# Fitting a nanobody to segregation and condensation protein B

How does a nanobody cover a greasy, largely helical surface while accommodating the charged and polar groups around it? That is the problem at this site on segregation and condensation protein B from Bacillota. Hydrocarbon side chains gain from being shielded from water, whereas polar groups need new partners when they are buried. All structures and binding effects here are computed estimates, and none has been tested in an experiment.

Target sequence: MDRDAAKGILEGILFAAGDPVELKDLAKVLEISEEEVLSLVNDMKQEYNSQNRGIMISEVGKKIRLTTKAEIYPYIEKLLKPQIRTQLSKAALETLAIIMFKQPVTKAEIESIRGVNVEKTLNSLMERNLICEVGRLDAPGRPILYGTTQECLEYFGLSSIEELSEIKLSE

Starting nanobody: QLQLVESGGGLVQAGGSMRLSCAASGSISNSAMGWHRQAPGKQRELVAAILLDVTVYDDSVKGRFTISRDNTKNTVYLQMNSLKVEDTAVYYCARADLGPNGPVYWGQGTQVTVSS

Folding the sequences together gives this model.
Amino acid sequence: MDRDAAKGILEGILFAAGDPVELKDLAKVLEISEEEVLSLVNDMKQEYNSQNRGIMISEVGKKIRLTTKAEIYPYIEKLLKPQIRTQLSKAALETLAIIMFKQPVTKAEIESIRGVNVEKTLNSLMERNLICEVGRLDAPGRPILYGTTQECLEYFGLSSIEELSEIKLSE
Amino acid sequence: QLQLVESGGGLVQAGGSMRLSCAASGSISNSAMGWHRQAPGKQRELVAAILLDVTVYDDSVKGRFTISRDNTKNTVYLQMNSLKVEDTAVYYCARADLGPNGPVYWGQGTQVTVSS
């Protein structure tokens, strides 16, 4: 396999993966040494860096990832931030609705209502800082109690709703 | 709080249908709205909730109950079909606001009794 073809394959793999890929896995797929993969990666880094390109290769430890240059982030944020707010999955919204009514609430209680495992949806909501651990249940295993965060208000465009709720409650 | 008013409850035979309504004194378009029920000697439990256009149901009522809302009338509905004796309870309309330990507002409740 010639060097240009190998770089094209690496670019395609890293693009499709999105997340960091282990160096050893890339070497295994291409049937070459890790040293040769690093050599190819270094060439690709220089090619991206020497051109006016918006992408770069990130290397942390033995993991390789294709990502955007830091200077591009303000433009990406302008484009994607509104769309990200409207693309919360149906499963995540269902789980969020349960938490809003049942908080503080355990994973098991949410699963009892949903009828399915909710580990992935809880992790997604936590990664977005829409829910957090607000305590632990005093029971065997000390399961996590979940609740919503202030960022949840901002996500739904309700950053002033806390103030409106106080006005309504005071009456 | 007296800002949520339920109606439509009563007596119905098993297998029958009933529609509950909940009138809110303010906008509900950006709130989570839900129905809870409390059977005698039991804790209040979530039956159905609606947030934006997404609905959630307790397993015991899936396929039989439908929650909906009309934001122009600030009204939430619970359509209950194929009613069972175990559906007998006081049904409460609820509104949940977002935020840390956000308040839940409750209506006064409406009795639903399903006879065999």
């Amino acid at each position: 396999m010639d060097r240009d073809a190998a770089k094209g394959i690496l670019e395609g793999i890293l693009f499709a993966a999105g997340d960091p890929v282990e160096l050893k896995d890339l070497a295994k797929v291409l049937e070459i040494s890790e040293e040769e993969v690093l050599s190819l990666v270094n060439d690709m880094k220089q090619e991206y860096n020497s051109q006016n390109r918006g992408i770069m290769i990130s290397e942390v430890g033995k993991k390789i990832r294709l990502t955007t240059k830091a200077e591009i982030y303000p433009y990406i944020e302008k484009l994607l931030k509104p769309q990200i707010r409207t693309q919360l999955s149906k499963a995540a919204l269902e789980t969020l609705a349960i938490i809003m009514f049942k908080q503080p609430v355990t994973k098991a209680e949410i699963e009892s209502i949903r009828g399915v495992n909710v580990e992935k949806t809880l992790n997604s909501l936590m990664e977005r800082n829409l829910i957090c651990e607000v305590g632990r249940l005093d029971a065997p295993g000390r399961p996590i109690l979940y609740g919503t965060t202030q960022e949840c208000l901002e996500y739904f465009g309700l950053s002033s709703i806390e103030e409106l709720s106080e006005i309504k409650l005071s009456e | 709080q007296l800002q949520l008013v339920e109606s439509g409850g009563g007596l119905v035979q098993a297998g029958g249908s009933m529609r509950l309504s909940c009138a809110a004194s303010g906008s509900i378009s950006n709130s989570a709205m839900g129905w809870h029920r409390q059977a005698p000697g039991k804790q209040r439990e979530l039956v159905a909730a609606i947030l934006l256009d997404v609905t959630v149901y307790d397993d015991s009522v899936k396929g039989r109950f439908t929650i909906s809302r009309d934001n122009t009338k600030n009204t939430v509905y619970l359509q209950m079909n194929s009613l069972k004796v175990e559906d007998t309870a006081v049904y409460y309309c609820a509104r949940a606001d977002l935020g840390p330990n956000g308040p839940v507002y409750w209506g006064q409740g409406t009795q639903v009794t399903v006879s065999s």

Numbering runs sequentially along each chain and follows no antibody scheme. In the starting model, the nanobody's binding loops (CDR1, CDR2 and CDR3) and part of its framework gather around target M100 and F101. CDR2 also meets target L93 and E94, and CDR3 reaches target T148. Every mutation is in the binder, and each design is built from and compared with the current lead.

Design 1 combines V54A in CDR2 with G99V and N101G in CDR3, and it ranks better. The alanine keeps valine's contact with target L93 but gives up K90 and E94. Binder position 99 trades a backbone hydrogen bond to target T148 for packing against target A70, while position 101 stays peripheral. The nanobody also shifts, bringing its L51 against target L93. No single mutation can take the credit, and all three enter the current lead.

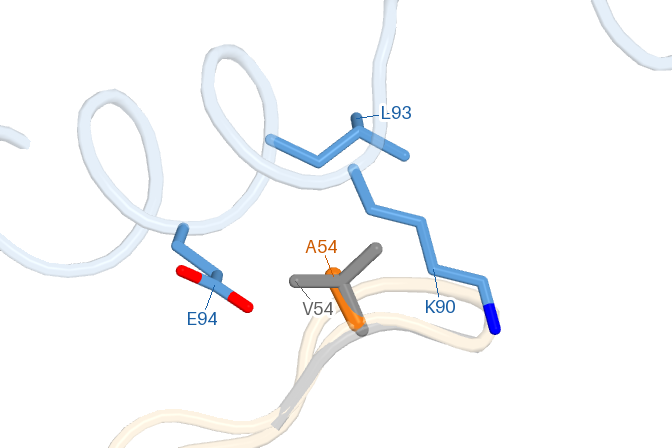
V54A is shown with the old side chain in gray, the new one in orange, and target K90, L93 and E94 in blue. The close-ups each come from a single predicted structure, whose polar contacts are dashed; the description keeps to bonds found in a majority of the models.

Design 2 pairs framework A49W with CDR3 A96V and ranks far worse. Both alanines sit against target F101, with binder A96 also touching target M100. After the change, the model finds no reliable placement for the nanobody. Crowding is a plausible cause, though either mutation could be responsible.

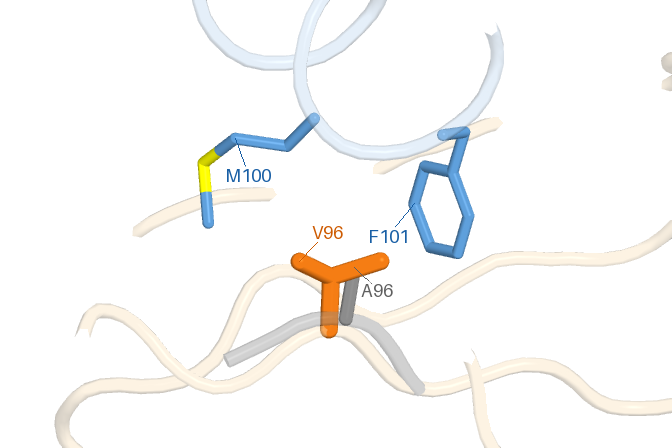
A96V is overlaid on the earlier pose beside target M100 and F101.

Design 3, with S27D in CDR1 and A96Y and P100H in CDR3, is predicted to be very harmful. Binder S27 has no stable contact to lose, but A96 rests on target M100 and F101, and the proline lies against target T149 and Q150. The new binding geometry is uncertain, so the CDR3 mutations are only the likelier suspects.

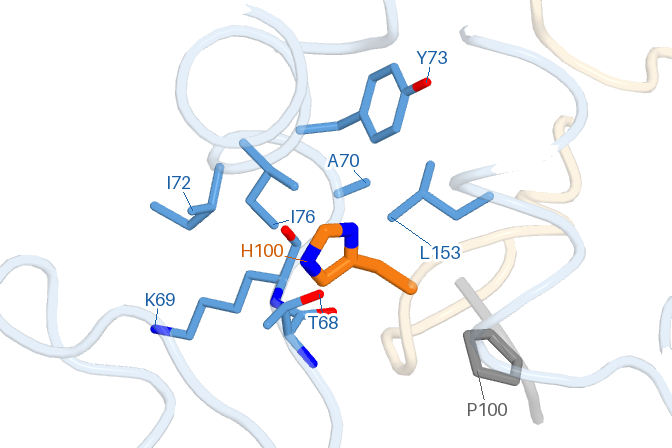
P100H is overlaid on the earlier pose, with target residues including A70, Y73 and L153.

Design 4 introduces S29T in CDR1 and A49R in the framework, and it ranks much worse. Binder S29 only grazes target E163, whereas A49 lies against target F101. No convincing complex emerges, perhaps because a long, charged arginine fits poorly where a methyl group meets the ring.

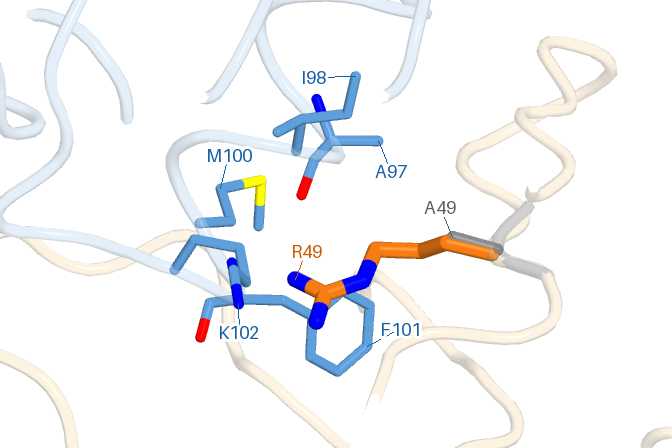
A49R is overlaid on the earlier pose near target A97, I98, M100, F101 and K102.

Design 5 makes S27Q and N30Y in CDR1 along with V104F in CDR3, and it ranks worse. The CDR1 positions previously lack steady partners. Now the glutamine touches target Y73, and the tyrosine packs against target E77 and hydrogen bonds to its backbone. Binder position 104 stays on target F101, and a shift brings CDR2 against target I84 and E94. These added contacts do not explain the decline.

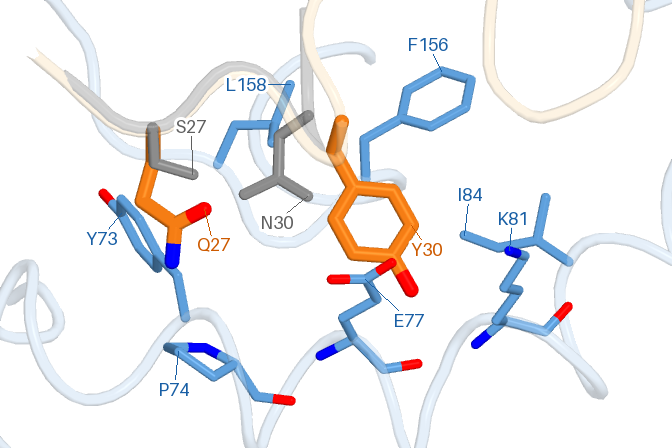
N30Y and S27Q appear with target residues including Y73 and E77, with the old binder laid onto the new pose.

Design 6 couples N30Y with framework A94Y, a pair predicted to be strongly harmful. In the current lead, binder N30 has no steady partner and A94 touches target F101. The variant cannot be placed with confidence. Since design 5 retains a defined pose with N30Y, suspicion falls on the added bulk at position 94.

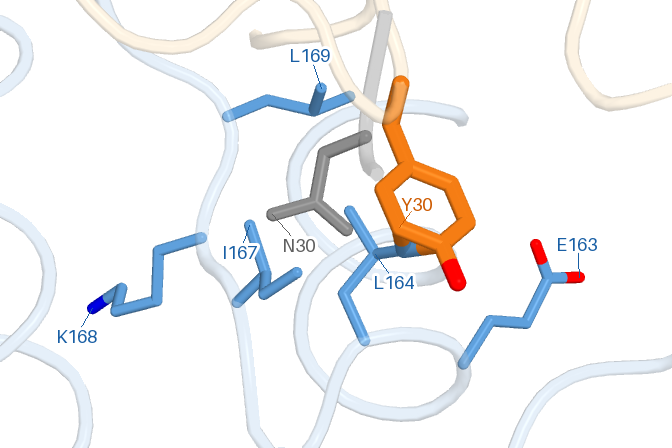
N30Y is shown with target E163, L164, I167, K168 and L169.

Design 7 changes only L51F in CDR2 and is predicted to be helpful. The leucine touches target L93, L96, A97 and M100, while the phenylalanine keeps L93 and M100 and reaches F156. An aromatic ring may span this hydrophobic patch more effectively. The pose also adjusts, bringing binder A54 to target E94 and binder P100 to target T148. This becomes the current lead.

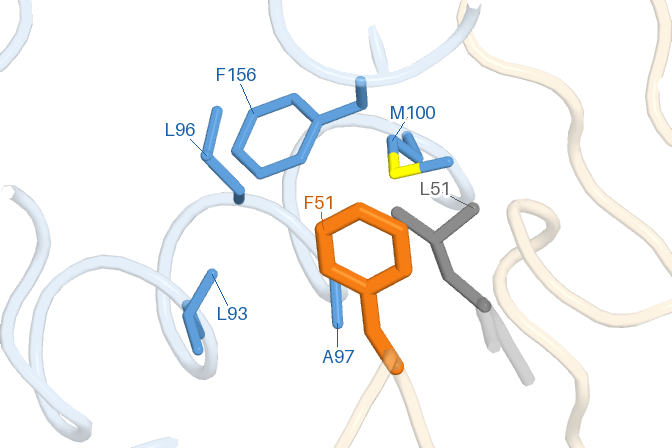
L51F is shown among target L93, L96, A97, M100 and F156.

Design 8 places A32W in CDR1 and ranks far worse. The alanine nestles against target M100 and F101, and with tryptophan there is no dependable pose. This mutation stands alone, making it more direct evidence that space beside those target residues is probably tight.

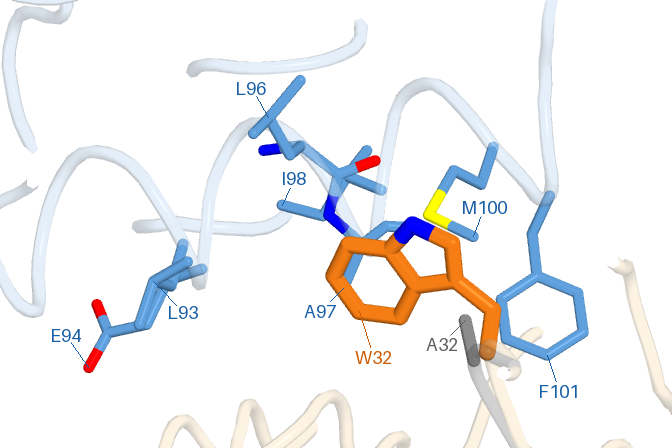
A32W is overlaid on the earlier pose, with target residues including A97, M100 and F101.

Design 9 carries F51L and A54Y in CDR2, and the predicted harm is large. Beforehand, binder F51 meets target L93, M100 and F156, and A54 meets target L93 and E94. Afterward, the interface is unresolved. The variant differs from design 1 only by A54Y, which points to the tyrosine as the reason a leucine-bearing binder now loses its pose.

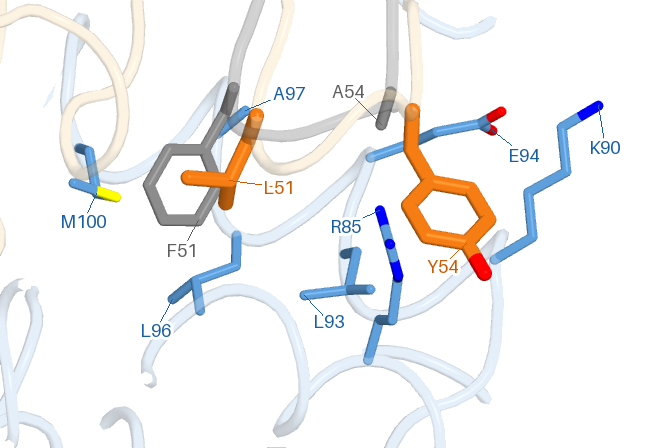
F51L and A54Y appear with target residues including K90, L93, E94 and M100.

Design 10 joins CDR1 N30H to CDR2 F51I and ranks much worse. In the current lead, binder N30 now hydrogen bonds to target S159 and touches S160, while the F51 ring covers target L93, M100 and F156. The variant yields no trustworthy arrangement. Disturbing the polar contact, replacing the ring with a branched side chain, or both could account for this.

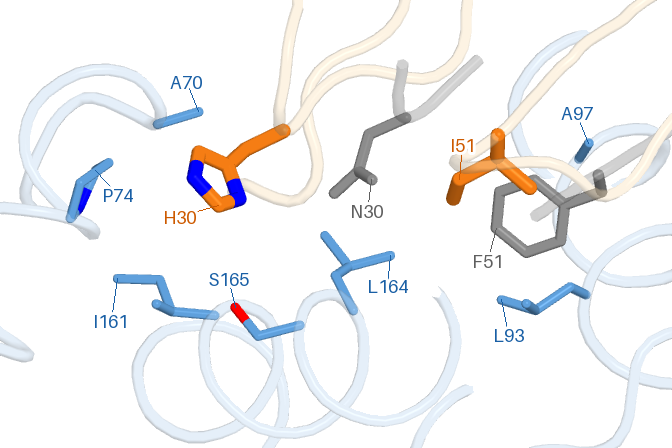
F51I and N30H appear with target residues including L93, A97, I161 and L164.

Design 11 makes the single CDR2 mutation A54I, which is predicted to be harmful. Isoleucine keeps alanine's contacts with target L93 and E94 and adds K90, but binder F51 and L52 both lose target L93. The larger side chain seems to gain its contact at its neighbors' expense, consistent with the preference for alanine in designs 1 and 9.

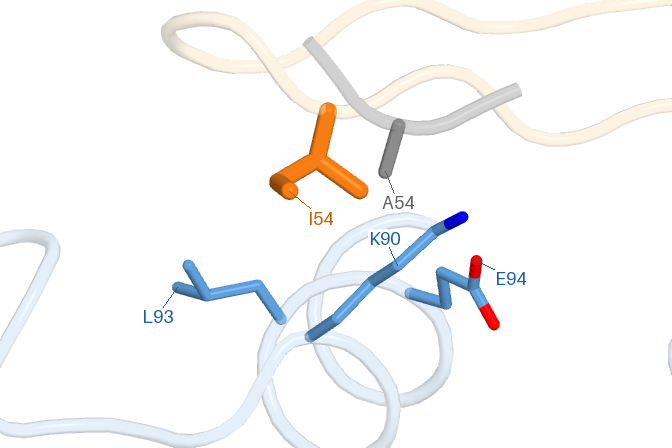
A54I is shown beside target K90, L93 and E94.

Design 12 brings L98A and P103K into CDR3 and ranks better. Binder position 98 keeps target M100, exchanges L153 and F156 for C152, and gains a backbone hydrogen bond to T148. Binder V99 adds backbone hydrogen bonds to target Q103 and T148, although binder P100 loses its contact with T148. A smaller side chain may let the loop's backbone settle closer. Neither proline nor lysine at binder position 103 holds a steady contact, but the mutations are not tested separately. Both join the current lead.

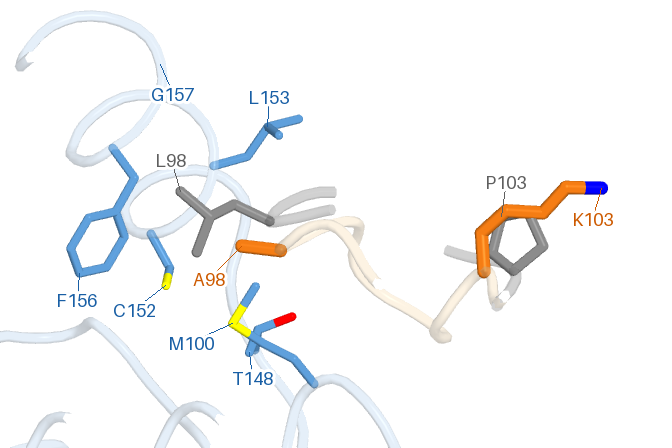
L98A and P103K appear with target residues including M100, T148, C152, L153 and F156.

Design 13 combines M33V and G34N in CDR1 with V56L in CDR2, and it is predicted to be very harmful. Binder M33 and G34 only brush target F101, while V56 rests on target E94 and I98. The model cannot settle on a bound position for the variant, leaving the cause unresolved.

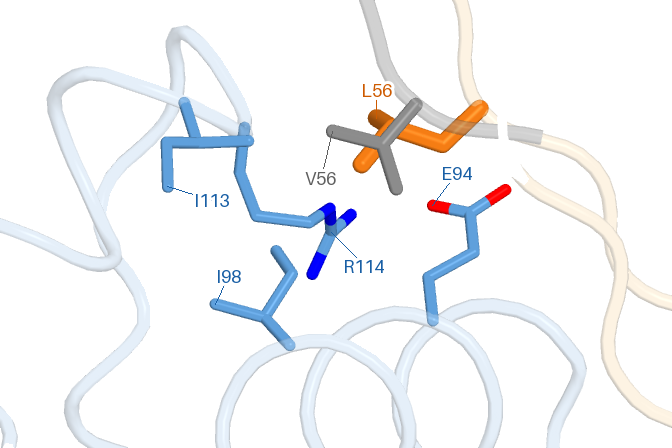
V56L is shown with target E94, I98, I113 and R114.

Design 14 puts S29R in CDR1 and is predicted to be harmless, ranking about the same. The serine has no lasting contact, whereas arginine forms a salt bridge with target E77. The cost of stripping water from the charges and restraining a flexible side chain may cancel the attraction. The current lead keeps serine.

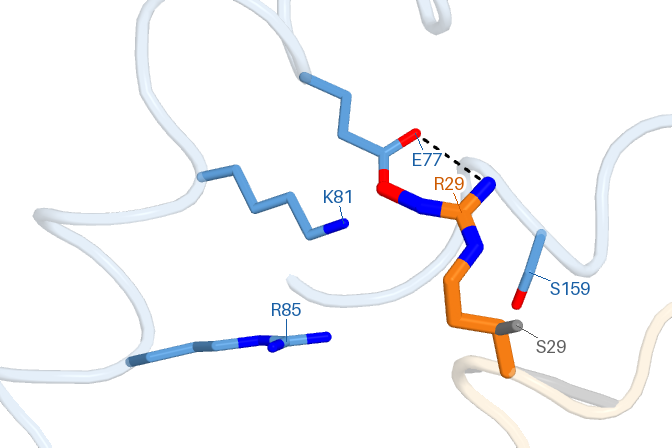
S29R appears with target E77, K81, R85 and S159, with the old binder laid onto the new pose.

Design 15, carrying CDR2 D53Y and CDR3 A96Y, ranks far worse. Binder D53 only skims target K90, but A96 sits against target M100 and F101. As in designs 2 and 3, enlarging position 96 coincides with the loss of a credible pose. That suggests a size limit, although each case includes other mutations.

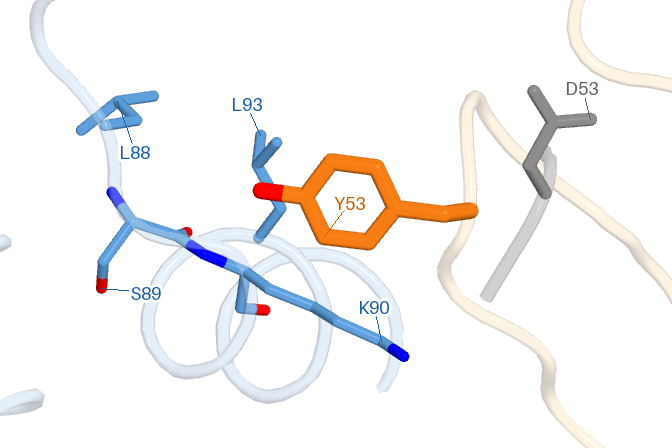
D53Y is shown with target L88, S89, K90 and L93.

Design 16 alters CDR3 with V99I and P100L and ranks much worse. Binder position 99 exchanges its backbone hydrogen bonds to target Q103 and T148 for packing against L153. Position 100 loses target T149 and finds no stable replacement. Binder A98 also loses its bond to target T148, and binder A32 leaves target A97. Proline's rigidity may help shape this loop, but the isoleucine could also disturb it.

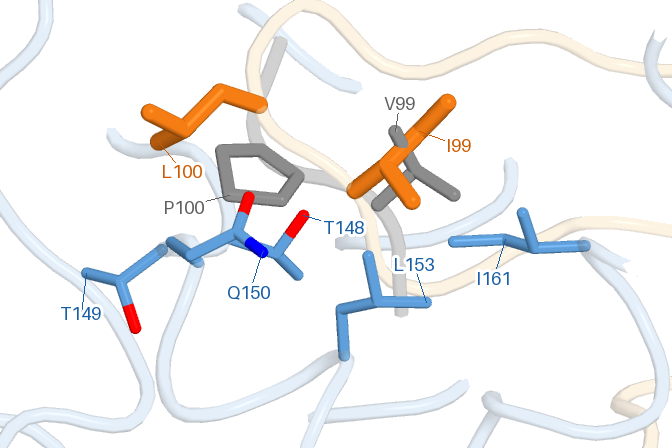
V99I and P100L appear with target T148, T149, Q150, L153 and I161, with the old binder laid onto the new pose.

The best overall is design 12, which carries L51F, V54A, L98A, G99V, N101G and P103K. It ranks far better than the starting nanobody, and its interface is predicted with moderate confidence.

Final nanobody: QLQLVESGGGLVQAGGSMRLSCAASGSISNSAMGWHRQAPGKQRELVAAIFLDATVYDDSVKGRFTISRDNTKNTVYLQMNSLKVEDTAVYYCARADAVPGGKVYWGQGTQVTVSS

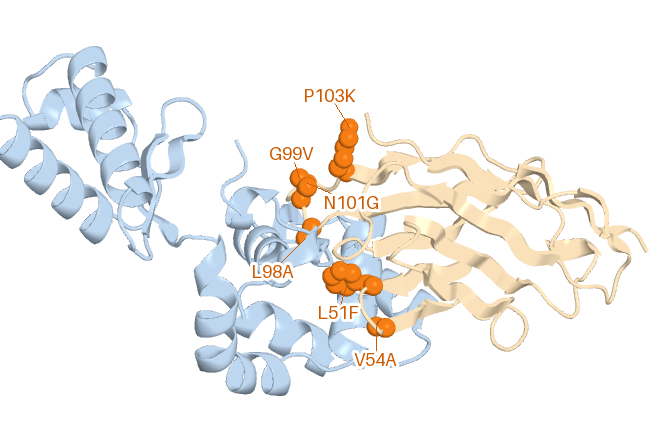
The whole final complex shows the target in pale blue and the binder in pale orange, with side chains that differ from the start as orange spheres.

The predictions favor a binder that leaves room for target M100 and F101. Binder A32, A49, A94 and A96 supply small side chains there, supported by H36 and V104. Every design that enlarges one of those alanines ranks far worse, though only A32W is tested alone.

In CDR2, the favored arrangement is an aromatic F51 and a hydrophobic L52 against target L93 and F156, with a small A54 alongside and V56 against target E94 and I98. In CDR3, it is a compact A98, V99 and P100 segment whose backbone hydrogen bonds to target Q103 and T148. The models argue against adding bulk around target F101 or at binder position 54, and against disrupting those backbone bonds. Extra contacts from CDR1 to target E77, even a salt bridge, bring no predicted gain in binding in these designs.